# A helical minibinder against a DNA repair methyltransferase

The target is methylated-DNA--[protein]-cysteine S-methyltransferase from Betaproteobacteria, a protein that repairs alkylated DNA by transferring the alkyl group to one of its own cysteines.

Target sequence: MKYQAIISAPFGKLGIRCSDTDLLGIEFLPVKTKAQPPLGEMAKTICAELEAYLADAKHEIDLPFELDGTHHQCNVWQAMLDIPCGQTLTYGELAKQIGSSAQAVGQACGSNPIPVVIPCHRVVGKTGLGGFMRHAEGDSLDIKHWLLAHEGAL

The binder is a helical miniprotein of 73 residues.

Starting sequence: HSFASPELRAAVREALATSRRLQARLPPGDVDRRQLAGWSRRIRAAETPRSLRRLVHRLRWYLRVVERHLARQ

Co-folded model of the target and the binder:
């Protein structure tokens, strides 16, 4: 996987994929991953926005993206974008908003190609955090917990 | 939206017109129809060029998703 940038975060590294015009992907990488300076102006912009959010949870990330996905995936991702910083919804609550099921919402949350920017960490289980990202390293729930604590949502 | 450029206002008009056409093709009670009806209110409530531009970009993305969904049926 070729990244246009790899930046440090308190929970490890973030791998950034982008075109000249759009954010395409964000991946959670191990802390030992070597950082990589941004390649090109879009990557510089994405890094600046992510670093501003990491420094202050109230920073509203403003980046261009249009994601390819199923009708259901895109409905879930759009609904997640409307959850404010510092707040959460349960999988069931989000499912009710879009006429889906908690299980189907969970699958779509795990398929989010740009976590942090599309705030899938703000969707939680009824009795606990639930899951986080299908492809995250073994510390995936620690990252979700960090993001929610950072936002004051815990 | 007196604060918005002519280009942004034209983009708003085009997106809302597309939204109305798609709503007419969706059955009553359809979730997409309900969400599209709500977008008019959100766009009218926007108070800055930045928030309006963000909402228009998100609506345009959603309209393409709904168009593709209808085309597959």
């Amino acid at each position: 996987m070729k990244y246009q940038a790899i930046i440090s975060a308190p929970f490890g590294k973030l791998g950034i994929r982008c075109s000249d015009t759009d954010l395409l992907g964000i991946e959670f990488l191990p802390v030992k991953t070597k950082a990589q300076p941004p390649l090109g102006e879009m990557a510089k912009t994405i890094c600046a926005e992510l670093e501003a959010y990491l420094a202050d949870a109230k920073h509203e990330i403003d980046l261009p993206f249009e994601l390819d996905g199923t009708h259901h995936q895109c409905n879930v991702w759009q609904a997640m974008l409307d959850i404010p910083c510092g707040q959460t919804l349960t999988y069931g609550e989000l499912a009710k908003q879009i006429g889906s099921s908690a299980q189907a919402v969970g699958q779509a949350c795990g398929s989010n190609p740009i976590p942090v920017v599309i705030p899938c960490h703000r969707v939680v289980g009824k009795t606990g955090l639930g899951g986080f990202m299908r492809h995250a390293e073994g510390d995936s729930l620690d990252i979700k917990h960090w993001l929610l604590a950072h936002e004051g949502a815990l | 939206h007196s604060f918005a450029s002519p280009e942004l206002r034209a983009a708003v008009r085009e997106a809302l017109a597309t939204s109305r056409r798609l709503q007419a093709r969706l059955p009553p009670g359809d979730v997409d129809r309900r969400q599209l009806a709500g977008w008019s209110r959100r766009i009218r409530a926007a108070e800055t060029p930045r928030s309006l531009r963000r909402l228009v970009h998100r609506l345009r993305w959603y309209l393409r998703v709904v168009e593709r969904h209808l085309a597959r049926q």

The site on the target combines a loop and a neighboring helical surface. The loop carries acidic E60, D62 and E66 alongside hydrophobic F65 and L67, while the helical surface presents H71, C74, N75, Q78, L81 and D82. The binder faces them with its second and third helices.

All structures and outcomes here are computational predictions, not measurements. Each variant is compared with the parent sequence, meaning the best design up to that point.

## Helix 3 and the edges of the site

Variant 1 combines R58->W and V65->F, and it ranks worse than the parent sequence. Binder R58, on helix 3, hydrogen bonds to target Q78, lies against L81 and forms a salt bridge with D82. Tryptophan touches target F65 and L81 but gives up the polar interactions. The new phenylalanine meets target H71 and C74, as valine does. Lost polar contacts or added bulk could be responsible, and the two mutations cannot be separated.

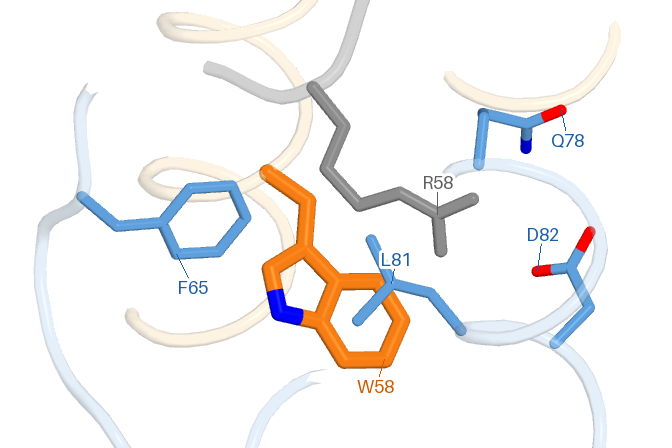
R58->W beside target F65, Q78, L81 and D82, with the old side chain in gray, the new one in orange and target residues in blue. Only one of the repeated predictions is pictured each time, with dashes for its possible hydrogen bonds; the text follows the consensus of the predictions, so the two can differ.

Variant 2 carries R64->M alone, and predicted binding is essentially unchanged. The salt bridge from binder R64 to target E66 becomes a packing contact, while binder R53 gains a salt bridge with target D62. The charge at position 64 therefore seems dispensable here. The parent sequence stays as it is.

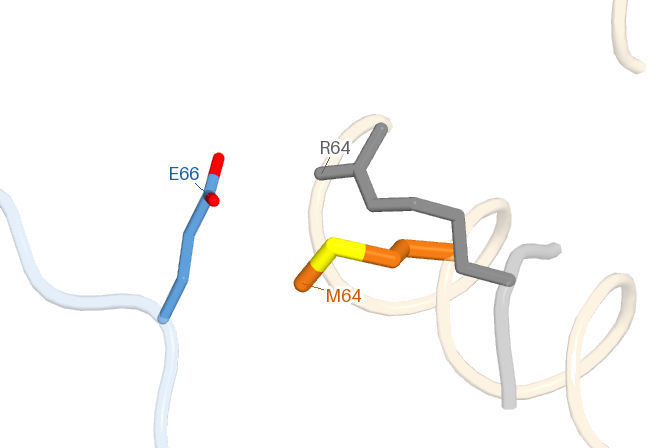
R64->M next to target E66.

With D32->L and R58->H, variant 3 is far less likely to bind, by the model. In the parent sequence, D32 on helix 2 hydrogen bonds to target H71. Leucine has no side-chain group for that bond, and histidine is shorter than arginine and usually neutral, making it a poorer partner for target D82. The model cannot place this binder reliably, so these explanations remain conjecture.

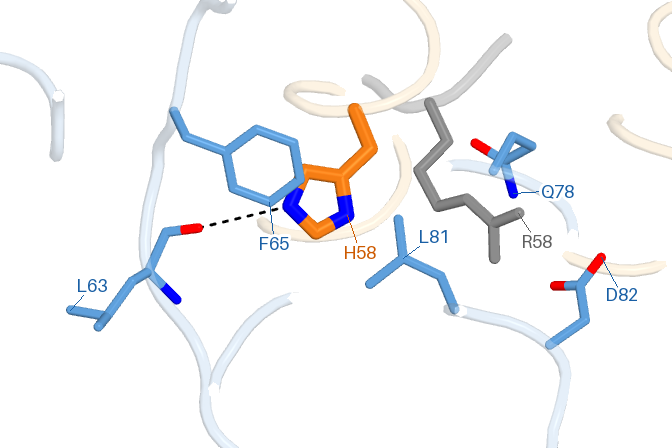
R58->H with target L63, F65, Q78, L81 and D82.

Variant 4 brings together D32->L, R64->S and V65->L, and the modelled interface deteriorates sharply. Binder L32 still touches target H71 but without the hydrogen bond, and S64 hardly reaches target E66. Binder L65 keeps target C74 and loses H71, which also loses contact with binder H69. Since variant 2 tolerates an uncharged position 64, a looser hold around target H71 is a plausible contributor.

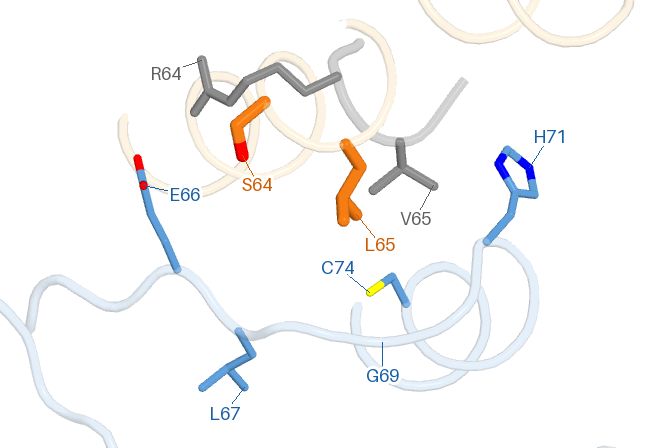
V65->L and R64->S near target E66, L67, H71 and C74.

In variant 5, R50->Y and R64->Y are strongly disfavored by the calculation. Binder Y50 preserves the hydrogen bond to the backbone of target E60 and the packing against D62, but cannot form arginine's salt bridge. Binder Y64 leaves target E66 and finds no lasting partner. Removing both positive charges opposite an acidic loop may cost more than removing one, though the rings themselves may also fit poorly.

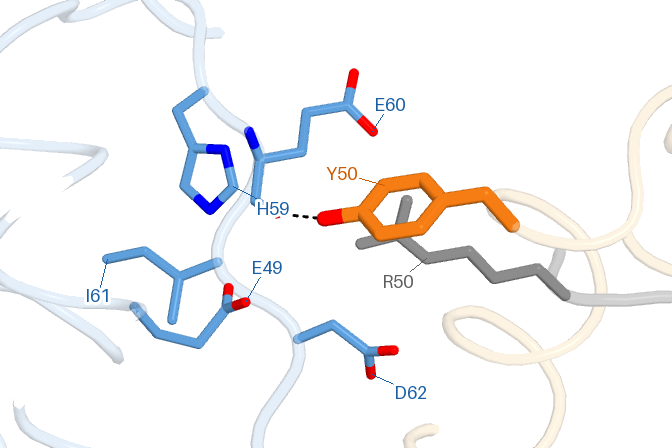
R50->Y among target E49, H59, E60, I61 and D62.

Variant 6, with D32->A and R68->I, ranks about level with the parent sequence and is not carried forward. Alanine gives up the hydrogen bond and only grazes target H71. Binder R68 has little to lose, merely brushing target G69, and isoleucine makes no persistent contact. New contacts from binder V31, Q35 and R53 to target N75, Q78 and D62, respectively, may compensate. Loss of the D32 hydrogen bond alone is thus unlikely to explain variants 3 and 4.

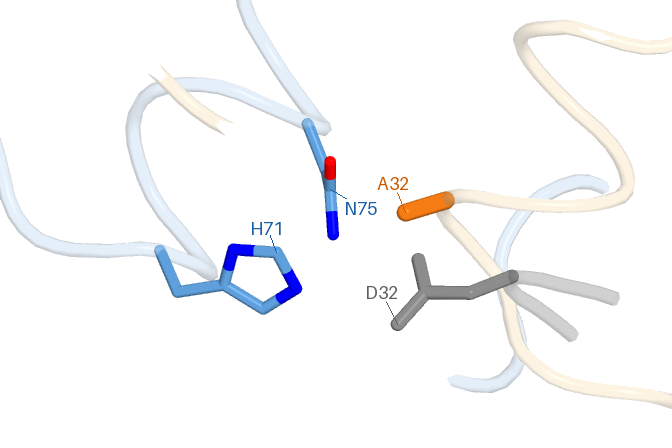
D32->A beside target H71 and N75.

Variant 7 reverses two charges through R54->D and R68->E, with little effect on predicted binding. Binder position 54 loses its salt bridge with target E60 and places a negative charge near target D62, while binder E68 has no stable partner. The contacts do not explain why this apparent repulsion is tolerated, but the result suggests that R54 contributes little. Neither mutation is kept.

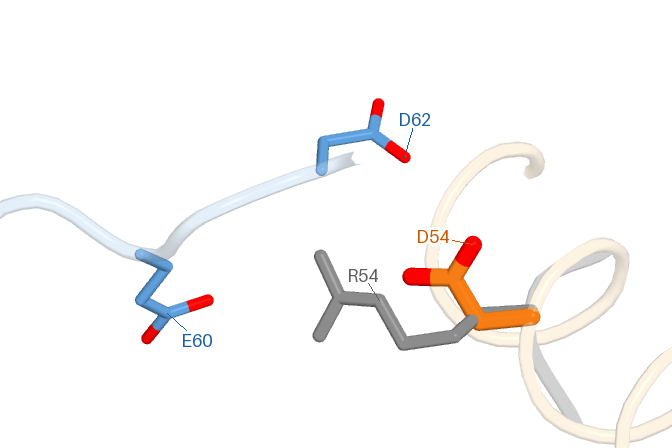
R54->D facing target E60 and D62.

## Helix 3 against the target's helical surface

The mutations of variant 8, W61->Y and V65->S, are predicted to impair binding. Binder W61 lies between the target's loop and helix, touching F65, E66, L67, C74 and Q78 and hydrogen bonding to the L67 backbone. The smaller tyrosine retains only the packing with target F65, L67 and C74. Serine stays against target C74 and adds a hydrogen bond to H71. That bond may be poor compensation for thinner coverage of a largely hydrophobic patch.

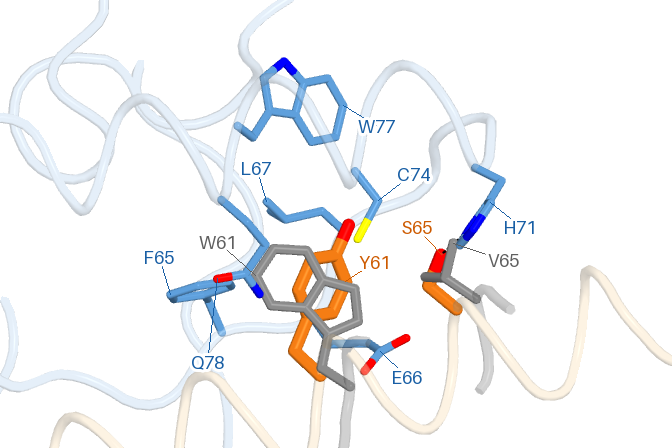
W61->Y and V65->S with target F65, L67, H71, C74 and Q78.

Variant 9 pairs R58->I with H69->P and ranks far worse. No dependable bound arrangement emerges, so its contacts are unknown. Isoleucine cannot reproduce arginine's salt bridge with target D82. Proline removes the ring that rests against target H71 and, lacking a backbone amide hydrogen, may distort the end of helix 3. The result cannot be assigned to either mutation.

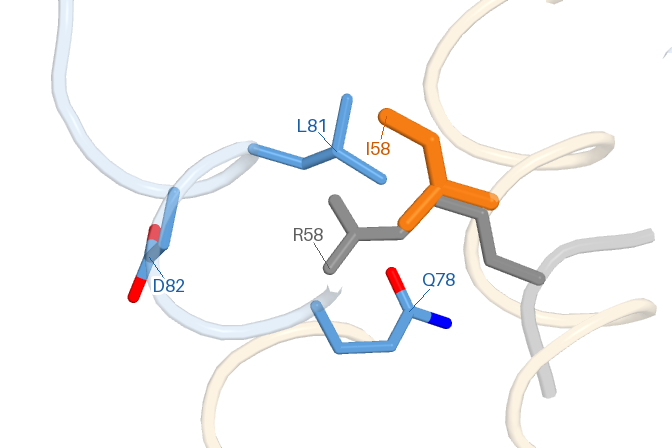
R58->I near target Q78, L81 and D82.

Variant 10 introduces Y62->E, R64->M and V65->K, and the calculation heavily disfavors it. In the parent sequence, Y62 lightly touches target N75 and Q78, and V65 sits against target H71 and C74. The variant's position on the target is uncertain. Because R64->M is neutral alone, suspicion falls on the new charges at 62 and 65, which could be costly to shield from water at the interface.

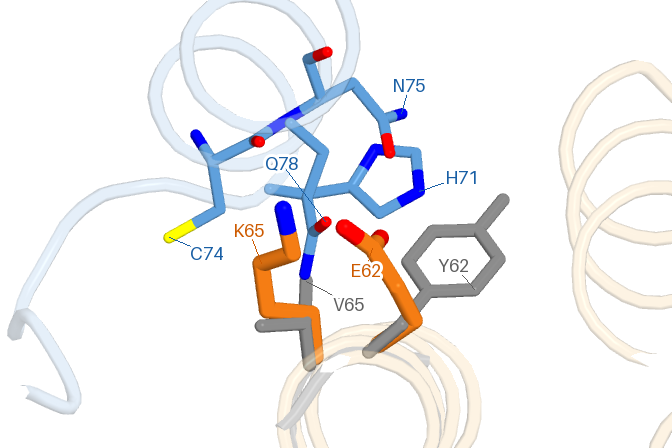
V65->K and Y62->E, with the variant laid onto the parent's pose, near target H71, C74, N75 and Q78.

## The acidic loop and its neighbors

Variant 11 carries R50->K and R54->V, which together are predicted to improve binding. Lysine leaves arginine's contacts with target E60 and D62 for a salt bridge with target E49. Valine trades the salt bridge with target E60 for packing along D62, L63 and P64. Elsewhere, binder Q35 gains contacts with target N75 and Q78, although binder R58 loses target L81 and binder W61 loses target Q78. A compact nonpolar side chain may let the loop settle against helix 3, but neither mutation is tested alone. This becomes the parent sequence.

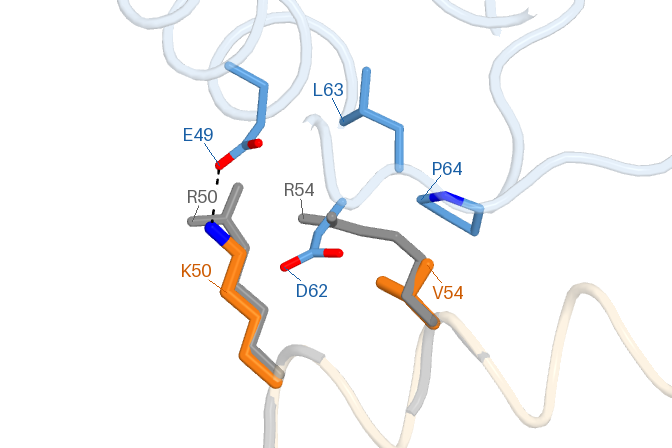
R54->V and R50->K, with the old binder laid onto the new pose, beside target E49, D62, L63 and P64.

Variant 12 makes the mutations R42->K, R58->L and H69->L, and it ranks far below its parent. In that parent, R42 pairs with target D82, R58 touches target F65 and hydrogen bonds to the backbone of target I61 and L63, and H69 leans on target H71. The model finds no convincing placement for the variant. Lysine keeps the charge but has less reach, and leucine has no polar group, so several causes are possible.

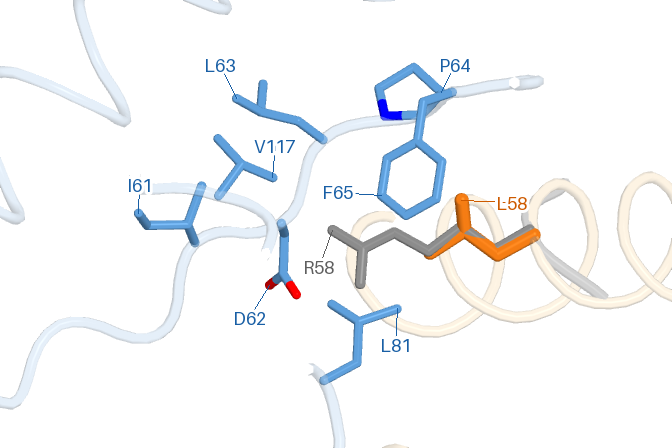
R58->L, with the variant laid onto the parent's pose, among target I61, L63, F65 and L81.

## Helix 2 and the surface around target Q78

Variant 13 has the single mutation W39->L, and the modelled interface improves. Tryptophan, on helix 2, both hydrogen bonds to target Q78 and rests against it, whereas leucine keeps only the packing. Binder R58 regains target L81 while releasing the loop backbone, and binder Q35 loses a hydrogen bond to target N75. The gain belongs to this mutation, although the contacts do not readily explain it; a smaller side chain may simply fit better. L39 is carried into the new parent sequence.

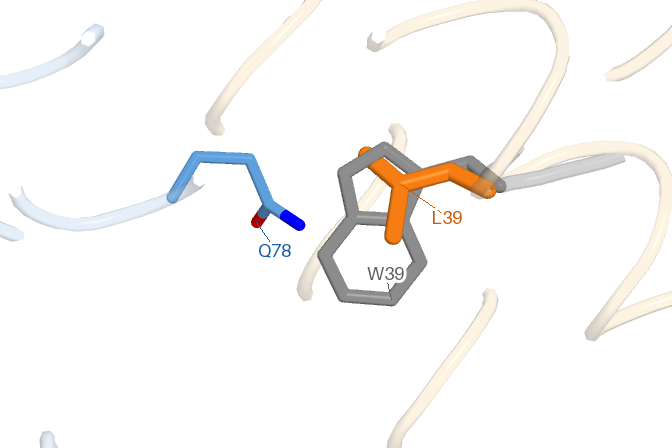
W39->L against target Q78.

Variant 14 combines Q35->H, K50->R and R58->I, and it is favored by the calculation. Histidine keeps glutamine's contact with target Q78, extends to A79 and hydrogen bonds to the N75 backbone. The restored binder R50 retains lysine's salt bridge with target E49, hydrogen bonds to H59 and the E60 backbone, and lies along E60 and D62. Binder I58 covers target F65 and L81, just as R58 does in the parent.

All three mutations enter the parent sequence, and their shares of the gain are unknown. Position 58 evidently needs no charge in this setting. That makes proline a stronger suspect in variant 9, although the surrounding sequence differs.

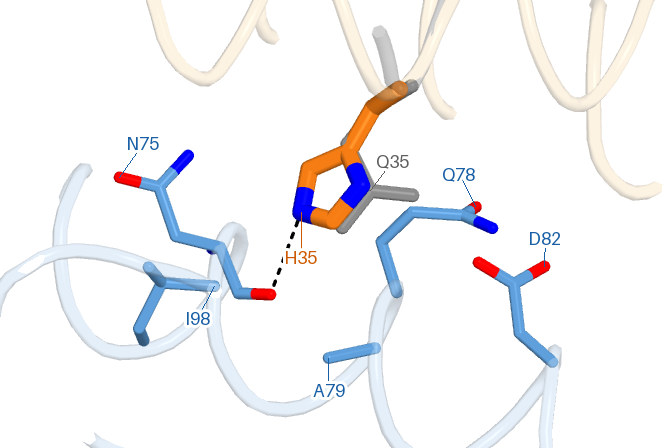
Q35->H with target N75, Q78, A79, D82 and I98.

In variant 15, R42->L alone is predicted to impair binding severely. Binder R42 forms a salt bridge with target D82, and with leucine in its place the model cannot settle on a bound structure. This charge pair probably helps anchor helix 2, perhaps especially when position 58 offers D82 no alternative positive partner.

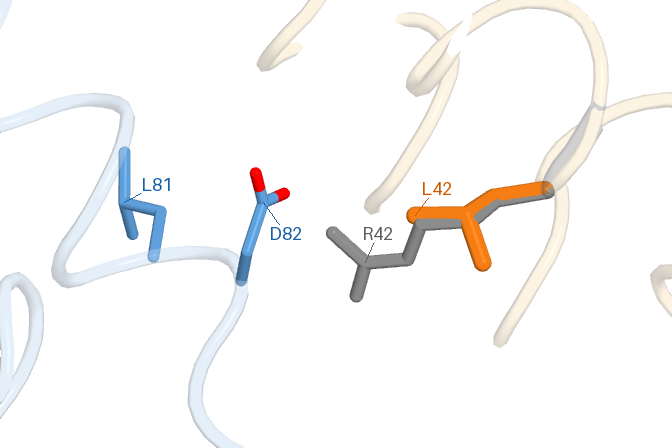
R42->L, with the variant laid onto the parent's pose, near target L81 and D82.

Variant 16, with L39->I and Y62->E, is much less likely to bind according to the model, which gives it no trustworthy placement. In the parent sequence, L39 touches target Q78, while Y62 lies against target C74 and Q78 and hydrogen bonds to N75. Glutamate replaces that aromatic surface with a charge, and isoleucine's branching near the backbone may alter the fit. Y62->E also appears in variant 10, which implicates it without isolating it.

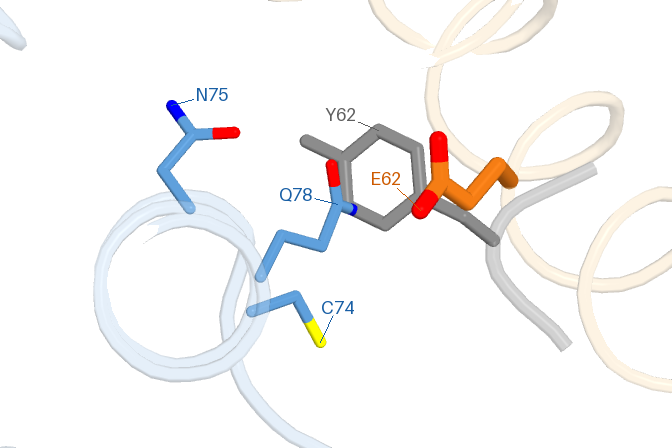
Y62->E beside target C74, N75 and Q78.

Variant 17 joins H35->V to H69->L and ranks far worse. Valine's side chain cannot replace histidine's hydrogen bond to the backbone of target N75, and leucine changes the shape presented to target H71. The predicted complex is too uncertain to show which matters more.

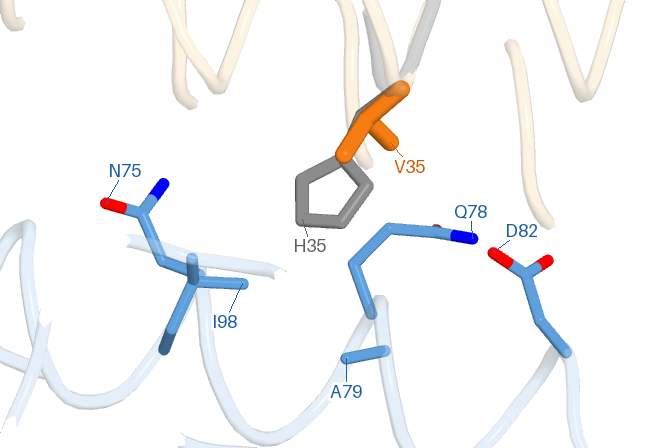
H35->V, with the variant laid onto the parent's pose, among target N75, Q78, A79, D82 and I98.

With L39->Q, W61->F and V65->L in variant 18, the modelled interface deteriorates greatly. In this parent, W61 reaches target F65, L67, C74, W77, Q78 and L81, whereas phenylalanine loses W77, Q78 and L81. Binder Q39 exchanges packing for a hydrogen bond with target Q78, and binder L65 touches target H71 as well as C74. Binder V31, D32 and H35 all lose contacts with target N75. A less completely filled central patch and a looser helix 2 could both contribute.

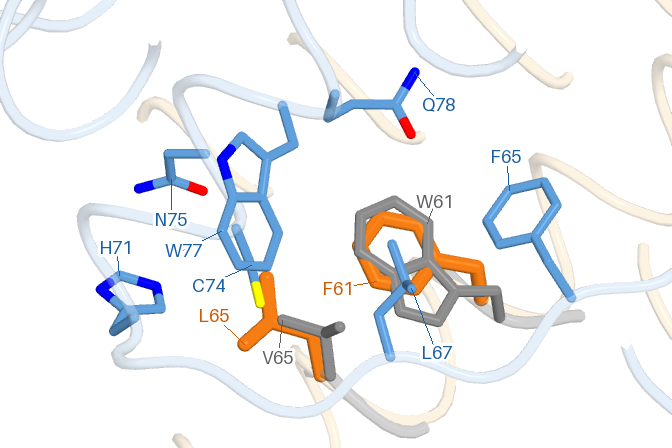
W61->F and V65->L with target F65, L67, H71, C74, N75, W77 and Q78.

## The interface as a whole

The best design is variant 14, which ranks far better than the start in predicted binding. It carries Q35->H, W39->L, R54->V and R58->I, with position 50 back at its original arginine.

Final sequence: HSFASPELRAAVREALATSRRLQARLPPGDVDRRHLAGLSRRIRAAETPRSLRVLVHILRWYLRVVERHLARQ

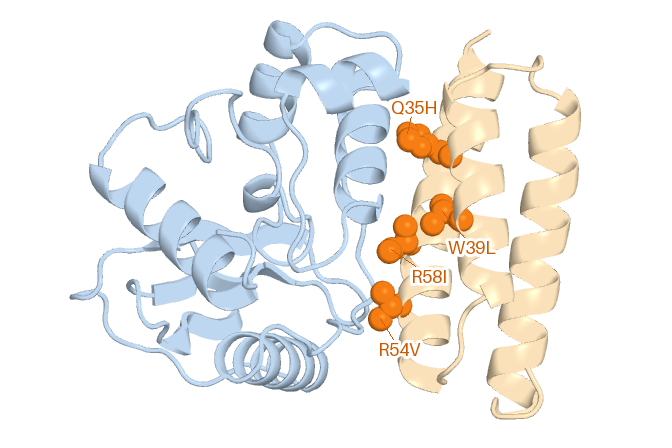
The whole final complex, with the target in pale blue, the binder in pale orange and the side chains that differ from the start as orange spheres.

At the center of the site, the predictions favor broad hydrophobic coverage from helix 3. Binder W61 spans the patch between the target's loop and helix, flanked by I58 against target F65 and L81, and by aromatic Y62 and compact V65 against target C74. Variants with a smaller ring at 61, glutamate at 62 or any tested replacement at 65 rank worse, although each carries other mutations too.

Around that center, the predictions favor positive charge at particular positions. The clearest case is binder R42 opposite target D82, and R50 near target E49 and E60 has support from combined mutations. Charge seems less important at binder positions 64 and 68, and the best design meets the acidic loop with a small nonpolar valine at 54. On helix 2, leucine is preferred to tryptophan at 39, and histidine at 35 offers both packing and a hydrogen bond to the target's helix.

By these predictions, a binder should avoid losing the arginine at 42 and be wary of shrinking W61, placing charges at 62 or 65, or replacing H69, particularly with proline. The favored design keeps a well-filled hydrophobic center, with both helices engaged and arginines reaching the acidic residues on either side.